Designing a minibinder against 3-phenylpropionate dioxygenase

The target was 3-phenylpropionate dioxygenase from Actinomycetes.

Target sequence: MTALLPETASGITVERLLLQYEVEQFLYHEADLLGRHDYDAWLALFTDDLRYYMPIRRNHSSRDPETVEHDDALALIDDDKPFLAERIAKIATGKAWADDPLPRVRHLLTNVVIGEEDAKAGEFTVTSYLLIVRNRLEDEQDSFVCGRTDRFRRTPDGLRISRRRIVLDQSVILSKNMSVMF

Starting binder: MSREERKERALRELAEILINPDLSVEEKIERFVKRVEEYFREMPDDPEHDSYFQRALARFEELLRVLLSPGDGDPDDYIYVRQFFVINLFIV

Structure prediction before any mutation:
């Protein structure tokens, strides 16, 4: 089925359109969970063999950031699912330290593209761009821009994410307090 | 001292270790790890028995060994040390 002339994508089918919708609804649901600080439900969106990582991009002229999926010893975040859960628990208990309410956070995503499929594993890749806007107290606002590459797996209970690679588009100095998930 | 003041002092002292030309890479790592441990002893929790902080600190040491290696030539490498600290160790 031919879909759109400017895209020239001969593989666009009803099945592909339905998958695109399913992926977008999953990501919008995830964003809603994070905005409500529902971290238990958010963690449930990931498989038990999750890798959640944010590599460091060094020597930018010699690296291809789109294809860096190999063994990265240099990462700002490199969590399995149990460690990600511990990170969230620390964020949740940090209220006793800061005297602050949890920040108001919006996760805005766009450019959702379904990529390579691994039919044997029942997995496929999805890339997206993410803008996070965080407001703390009356006068603190931060924003974060990143690209994500997600490996989705179809399970009996629906779609889950087995790998999330996060690349910040800037070497921007982050705030002194990190209380958002990517 | 306030929590923010403790964080600022810790970051300043860590930066001083990193830029000290009289310290070897191993000496920088040792002092860095010890300064981070001192920061956590000021908290009400017991970070020496907290698996999150132990694992984060081990990864921090690994990162420092790579970033501080002689001849590894990205002049901005020190900002990643600060970012790691803020993301993983100043998490609260």
């Amino acid at each position: 089925m031919t879909a759109l002339l400017p895209e020239t994508a001969s593989g666009i089918t009803v099945e592909r359109l339905l998958l695109q919708y399913e992926v977008e609804q999953f990501l919008y649901h995830e964003a809603d969970l994070l905005g409500r600080h529902d971290y238990d439900a958010w963690l449930a969106l990931f498989t038990d063999d999750l890798r959640y990582y944010m590599p460091i991009r060094r020597n930018h002229s010699s690296r291809d950031p789109e294809t860096v999926e190999h063994d990265d010893a240099l990462a700002l975040i490199d969590d399995d699912k149990p460690f990600l859960a511990e990170r969230i628990a620390k964020i949740a208990t940090g209220k006793a330290w800061a005297d602050d309410p949890l920040p108001r956070v919006r996760h805005l995503l766009t450019n959702v593209v379904i990529g390579e499929e691994d039919a044997k594993a029942g997995e496929f890749t999805v890339t997206s761009y993410l803008l996070i806007v965080r407001n703390r107290l009356e006068d603190e606002q931060d924003s974060f821009v990143c690209g994500r590459t997600d490996r989705f797996r179809r399970t009996p209970d629906g779609l889950r994410i087995s790998r999330r690679r996060i690349v910040l588009d800037q070497s921007v100095i982050l705030s002194k307090n990190m209380s958002v998930m990517f | 001292m306030s929590r923010e003041e403790r964080k600022e002092r810790a970051l300043r002292e860590l930066a001083e270790i990193l830029i000290n030309p009289d310290l070897s890479v191993e000496e920088k790592i040792e002092r860095f790890v010890k300064r981070v441990e001192e920061y956590f002893r000021e908290m009400p929790d017991d970070p020496e028995h907290d698996s999150y902080f132990q694992r984060a600190l081990a990864r921090f040491e690994e990162l420092l060994r790579v970033l501080l290696s002689p001849g590894d030539g990205d002049p901005d490498d020190y900002i990643y040390v600060r970012q790691f600290f803020v993301i993983n160790l100043f998490i609260v």

Nothing here was measured; every structure and outcome is a prediction.

The first candidate changed E to A at position 4, L to G at 67, D to Y at 77 and V to I at 86. Its predicted hold on the target loosened greatly. Binder L67 had packed against target R58 and binder D77 had formed a salt bridge with it; neither replacement kept contact. Binder I86 lay against target N177 instead of K176. Losing the grip on R58 may have contributed.

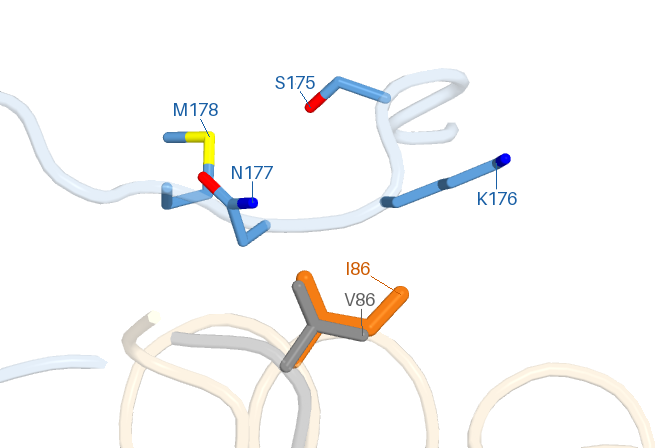
V to I at position 86 beside target S175, K176, N177 and M178, with the old side chain gray, the new one orange and the target blue. In every panel, a dashed line is a polar contact in that particular model; a bond that most other predictions lack is treated as absent in the text.

The next candidate changed R to N at position 55, R to N at 59, N to Q at 88 and I to D at 91. Predicted affinity fell sharply, and no reliable pose emerged. The original side chains had reached target E86, the A75 and L76 backbones, and R87, K90 and I91. With so much disturbed, no single mutation could be blamed.

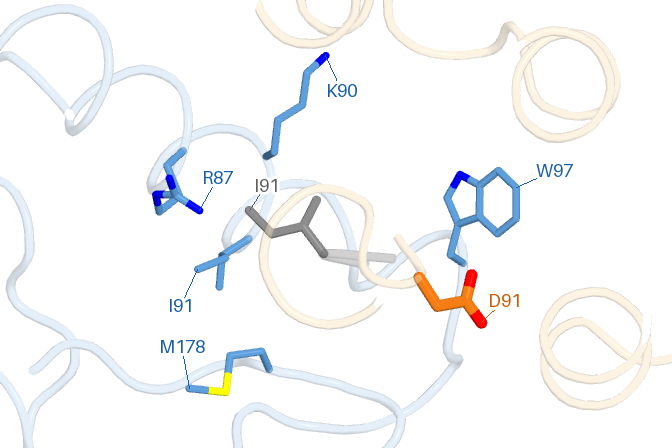
I to D at position 91, laid onto the earlier pose, near target R87, K90 and I91.

With M to F at position 43 and I to Y at 91, the predicted interaction was essentially unaffected, and the starting design remained the incumbent. Position 43 made no steady contact either way. Binder Y91 kept target K90 but lost R87 and I91, suggesting that those contacts were dispensable.

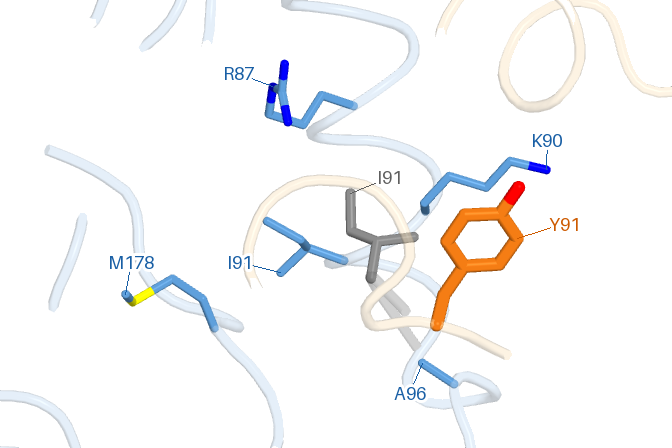
I to Y at position 91 near target R87, K90 and I91.

Given A to K at position 56 and Y to Q at 80, the modelled hold loosened. Binder Q80 preserved the tyrosine's hydrogen bond to the target R57 backbone and its packing on I56. Binder K56 gained a salt bridge to target D79 but sat near the like-charged R87, a repulsion that may have outweighed the gain.

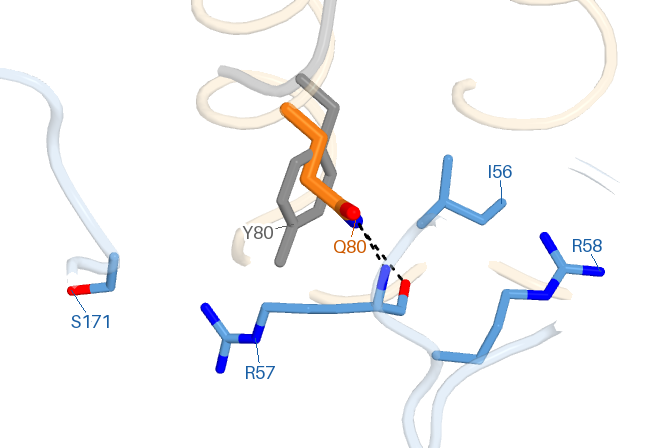
Y to Q at position 80 beside target I56, R57 and R58.

Changing M to W at position 43, Y to V at 52 and R to W at 55 greatly decreased predicted affinity. Binder Y52 had nestled among target F83, E86, R87 and K90; the smaller valine no longer reached R87. Binder W55 still met target F83 but could not replace the salt bridge to E86. Either loss could have mattered, while W43 stayed clear of the target.

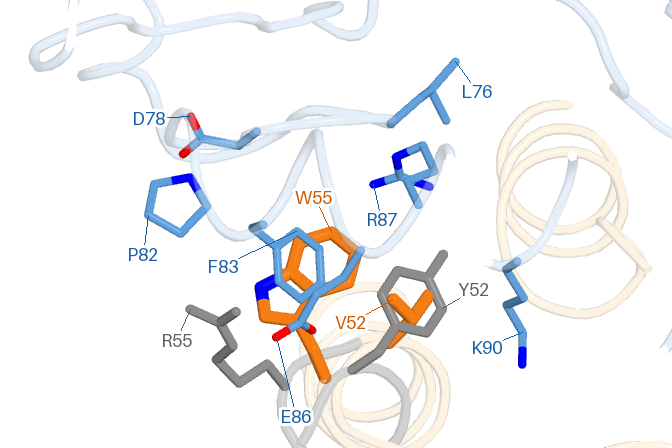
Y to V at position 52 and R to W at 55 near target F83, E86, R87 and K90.

Under Y to F at position 52 and E to D at 62, binding was predicted to be disfavoured. Binder F52 kept the same packing partners, but the backbone hydrogen bond with target E86 disappeared, as did the bond from binder S51 to E86. Since binder D62 only grazed target L74, the missing hydroxyl was the likelier cause, perhaps through a shift in local seating.

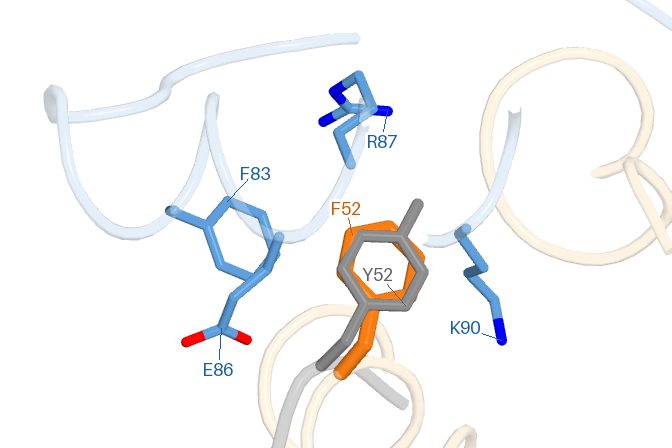
Y to F at position 52 among target F83, E86, R87 and K90.

With L to Q at position 67 and Y to F at 80, the predicted hold stayed about the same. Binder Q67 only brushed target R58. Binder F80 gave up the hydrogen bond to the target R57 backbone and packed against I56 and L76, so nonpolar contact may have compensated.

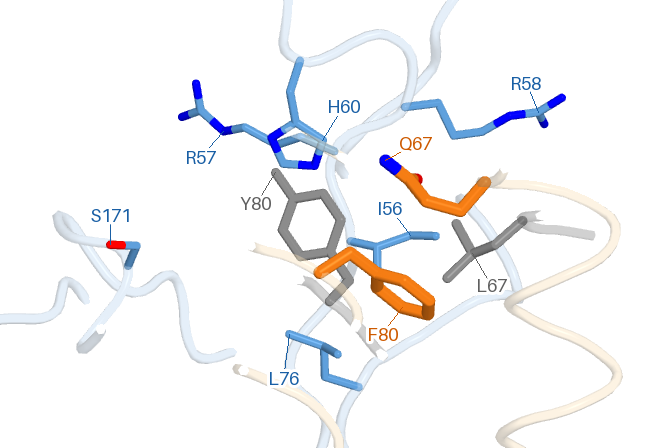
Y to F at position 80 and L to Q at 67 near target I56, R57, R58 and L76.

The candidate with I to E at position 79 and V to L at 86 roughly maintained its predicted affinity. Binder E79 gained packing on target V172 and a hydrogen bond to the I173 backbone, whereas binder L86 merely skimmed target K176, which valine had packed against. Gain and loss may have cancelled.

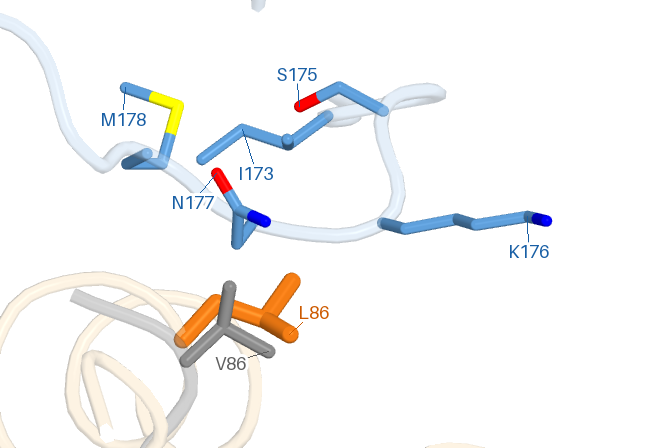
V to L at position 86 near target I173, K176 and M178.

Under E to M at position 8, Y to F at 52, F to P at 90 and V to K at 92, the computed interaction was strongly disfavoured, with no dependable pose. Methionine could not reproduce binder E8's salt bridge to target K176, and binder K92 put a positive charge where valine had touched target K90. Proline also restricts a loop's backbone. Any of these, or the lost hydroxyl at 52, could have contributed.

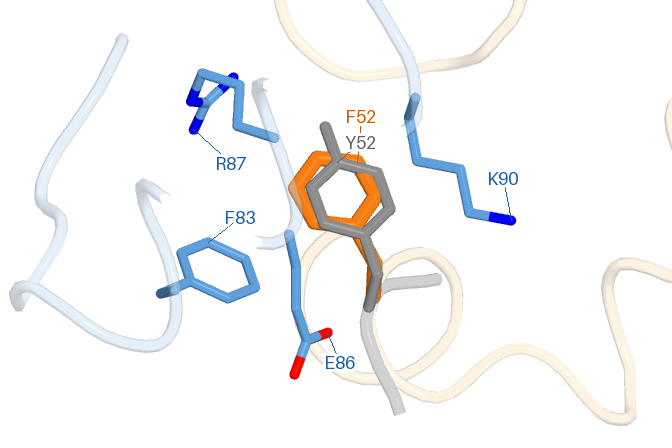
Y to F at position 52 with target F83, E86, R87 and K90.

With F to L at position 53, Q to I at 83 and F to V at 84, the modelled hold loosened greatly and the pose became uncertain. Binder F53 had rested on target K90, and binder Q83 and F84 on target L76. Isoleucine and valine branch close to the backbone, so they may have suited both the helix and that packing poorly.

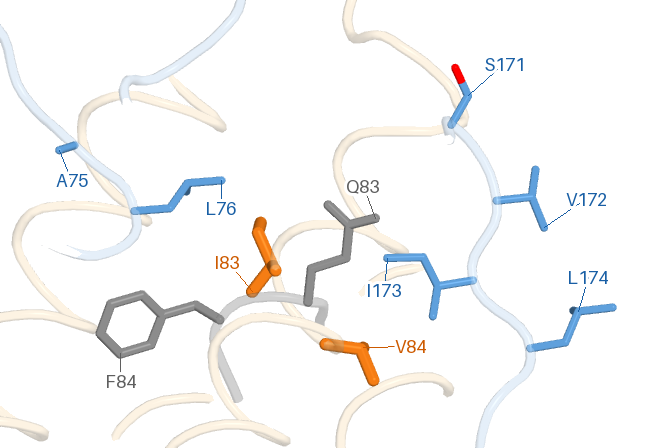
Q to I at position 83 and F to V at 84 near target A75, L76 and I173.

Changing R to H at position 3, D to A at 50 and L to N at 63 sharply decreased predicted affinity. Position 3 had been peripheral, but binder A50 lost the salt bridge to target K90. Binder N63 hydrogen-bonded to the target A75 backbone while losing I56, plausibly a poor trade on a nonpolar patch.

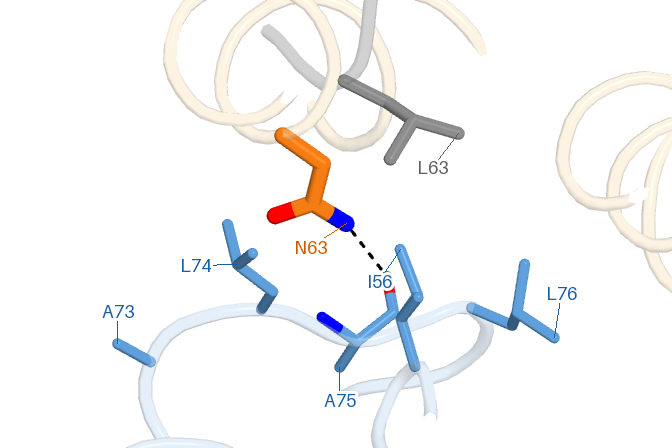
L to N at position 63 beside target I56, L74 and A75.

Under R to Y at position 6, Y to D at 80 and Q to Y at 83, predicted binding was heavily disfavoured, and no trustworthy pose was found. Binder R6 had made no steady contact. Burying the charge of binder D80 against target I56 could have been costly, as could fitting the bulky binder Y83 beside target L76.

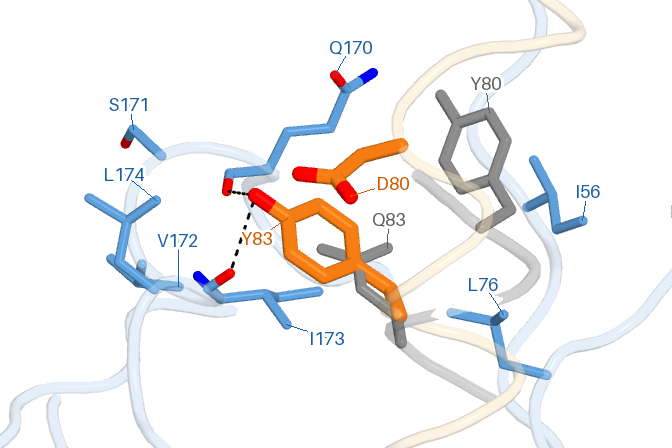
Q to Y at position 83 and Y to D at 80 near target I56, L76 and I173.

Given S to Q at position 51 and F to E at 84, the predicted hold was far looser, again without a credible pose. Binder S51 had hydrogen-bonded to target E86, though that bond was absent from the eventual design. The stronger suspect was binder E84, which put a charge where an aromatic ring had covered target L76.

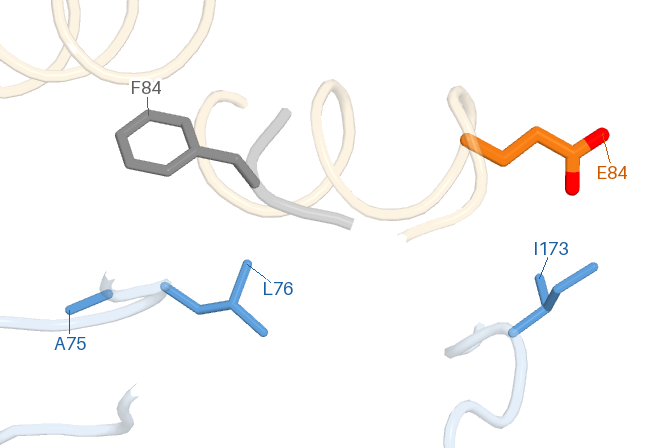
F to E at position 84, laid onto the earlier pose, near target A75, L76 and I173.

The candidate with D to Q at position 50, Q to H at 83 and V to E at 92 had lower predicted affinity. Binder H83 kept target L76 and added V172 and I173. However, binder Q50 lost the salt bridge to target K90, and binder E92 left K90 and G94. Those losses apparently counted for more.

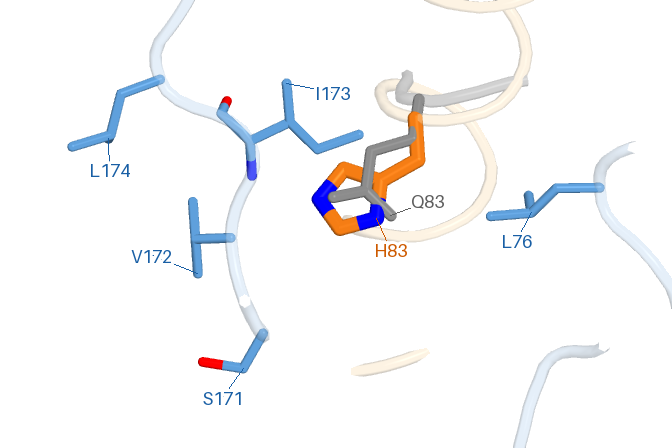
Q to H at position 83 beside target L76, V172 and I173.

Under R to Q at position 55, V to R at 66, Y to N at 80 and I to L at 87, the predicted interaction was favoured, and this candidate became the incumbent. Binder Q55 retained target F83 and held E86 with a hydrogen bond instead of a salt bridge. Binder R66 kept target L74 and bonded to the A73 backbone, while binder N80 preserved the bond to the target R57 backbone. Binder L87 kept target L76 and I77, exchanging M178 for M54 and I173. The credit could not be divided among them.

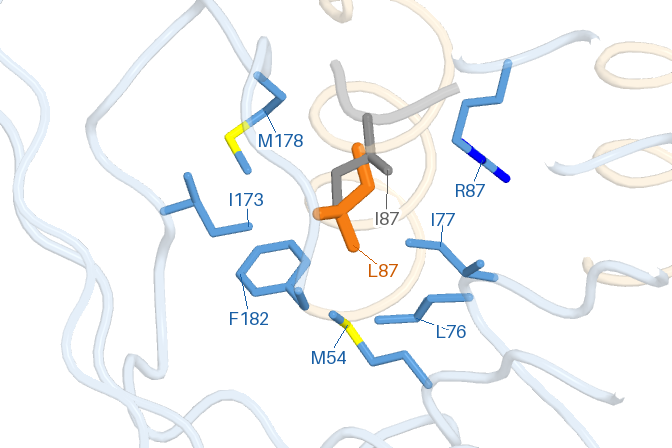
I to L at position 87 among target M54, L76, I77, I173 and M178.

With L to F at position 63 and V to Q at 92 added to that incumbent, the modelled hold tightened, and both mutations were kept. Binder L63 had by then packed only on target L74, whereas the broader ring also covered I56, A75 and L76. Binder Q92 retained target K90 and G94, reached W97 and hydrogen-bonded to the K90 backbone. Both seemed to extend existing contacts.

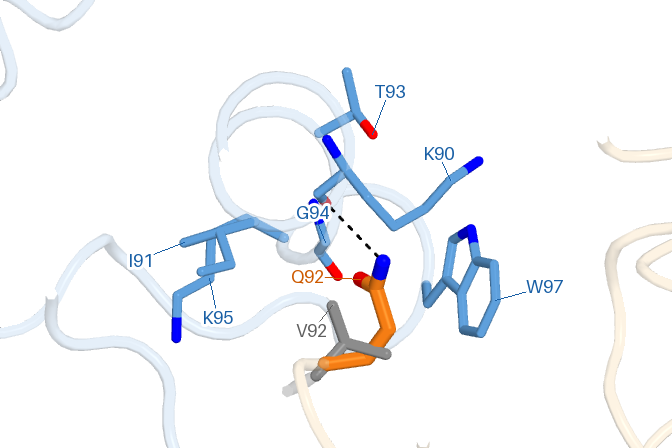
V to Q at position 92 near target K90, G94 and W97.

Changing that design's P to M at position 70, V to L at 86 and F to A at 90 increased predicted affinity, giving a new incumbent. Proline had hardly met the target, but the long, flexible binder M70 packed on target I56, R58 and L74, with a backbone hydrogen bond to target R63. Binder L86 added target K176 to M178, while binder A90 lost a backbone bond with M178. Leucine at 86 had brought no net gain in its earlier setting, so methionine was a plausible but unproven source of the improvement.

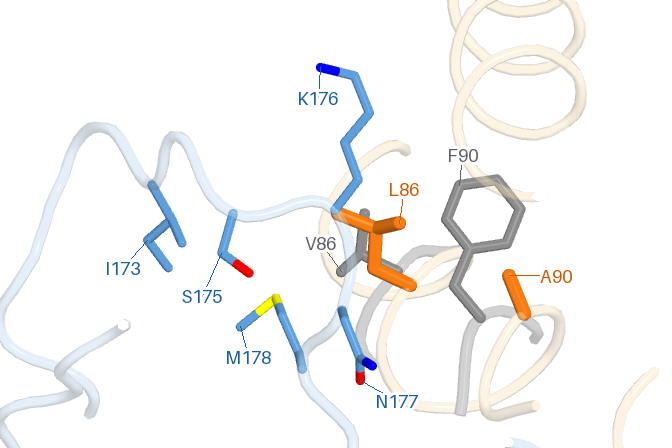
V to L at position 86 and F to A at 90 near target K176, N177 and M178.

This was the best design overall, with a confidently modelled interface and far better predicted binding than the start.

Final binder: MSREERKERALRELAEILINPDLSVEEKIERFVKRVEEYFREMPDDPEHDSYFQQALARFEEFLRRLLSMGDGDPDDYINVRQFFLLNLAIQ

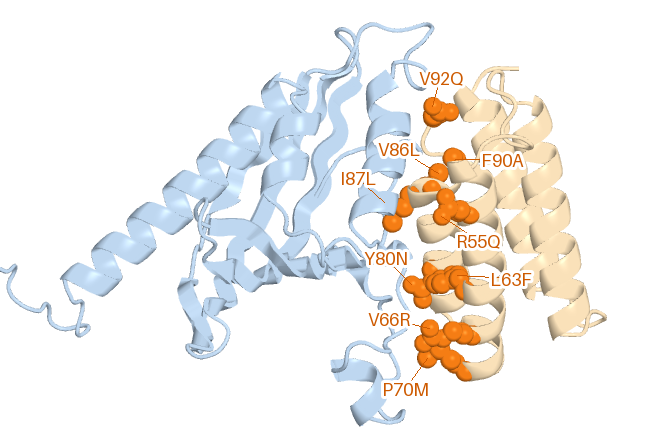
The whole final complex, with the target pale blue, the binder pale orange and side chains that differ from the start as orange spheres.

The predictions favour generous nonpolar cover over target M54, I56, L74, L76, I77 and M178, supplied by binder F63, M70, F84, L86 and L87. Against the target helix bearing F83, E86, R87 and K90, they favour tyrosine at binder position 52, a hydrogen-bonding partner for E86 such as glutamine at 55, and aspartate at 50 to pair with K90. Acidic binder residues at 8 and 74 complement target K176 and R58, while binder R59, R66, N80, N88 and Q92 bond to exposed target backbone.

They argue against charge at binder positions 80, 84 and 92, a small polar residue at 63, replacing Y52 or D50, and adding positive charge near target R87. Binder positions 80 and 91 appear to tolerate some variety in size. Because every candidate combined mutations, these preferences remain inferences.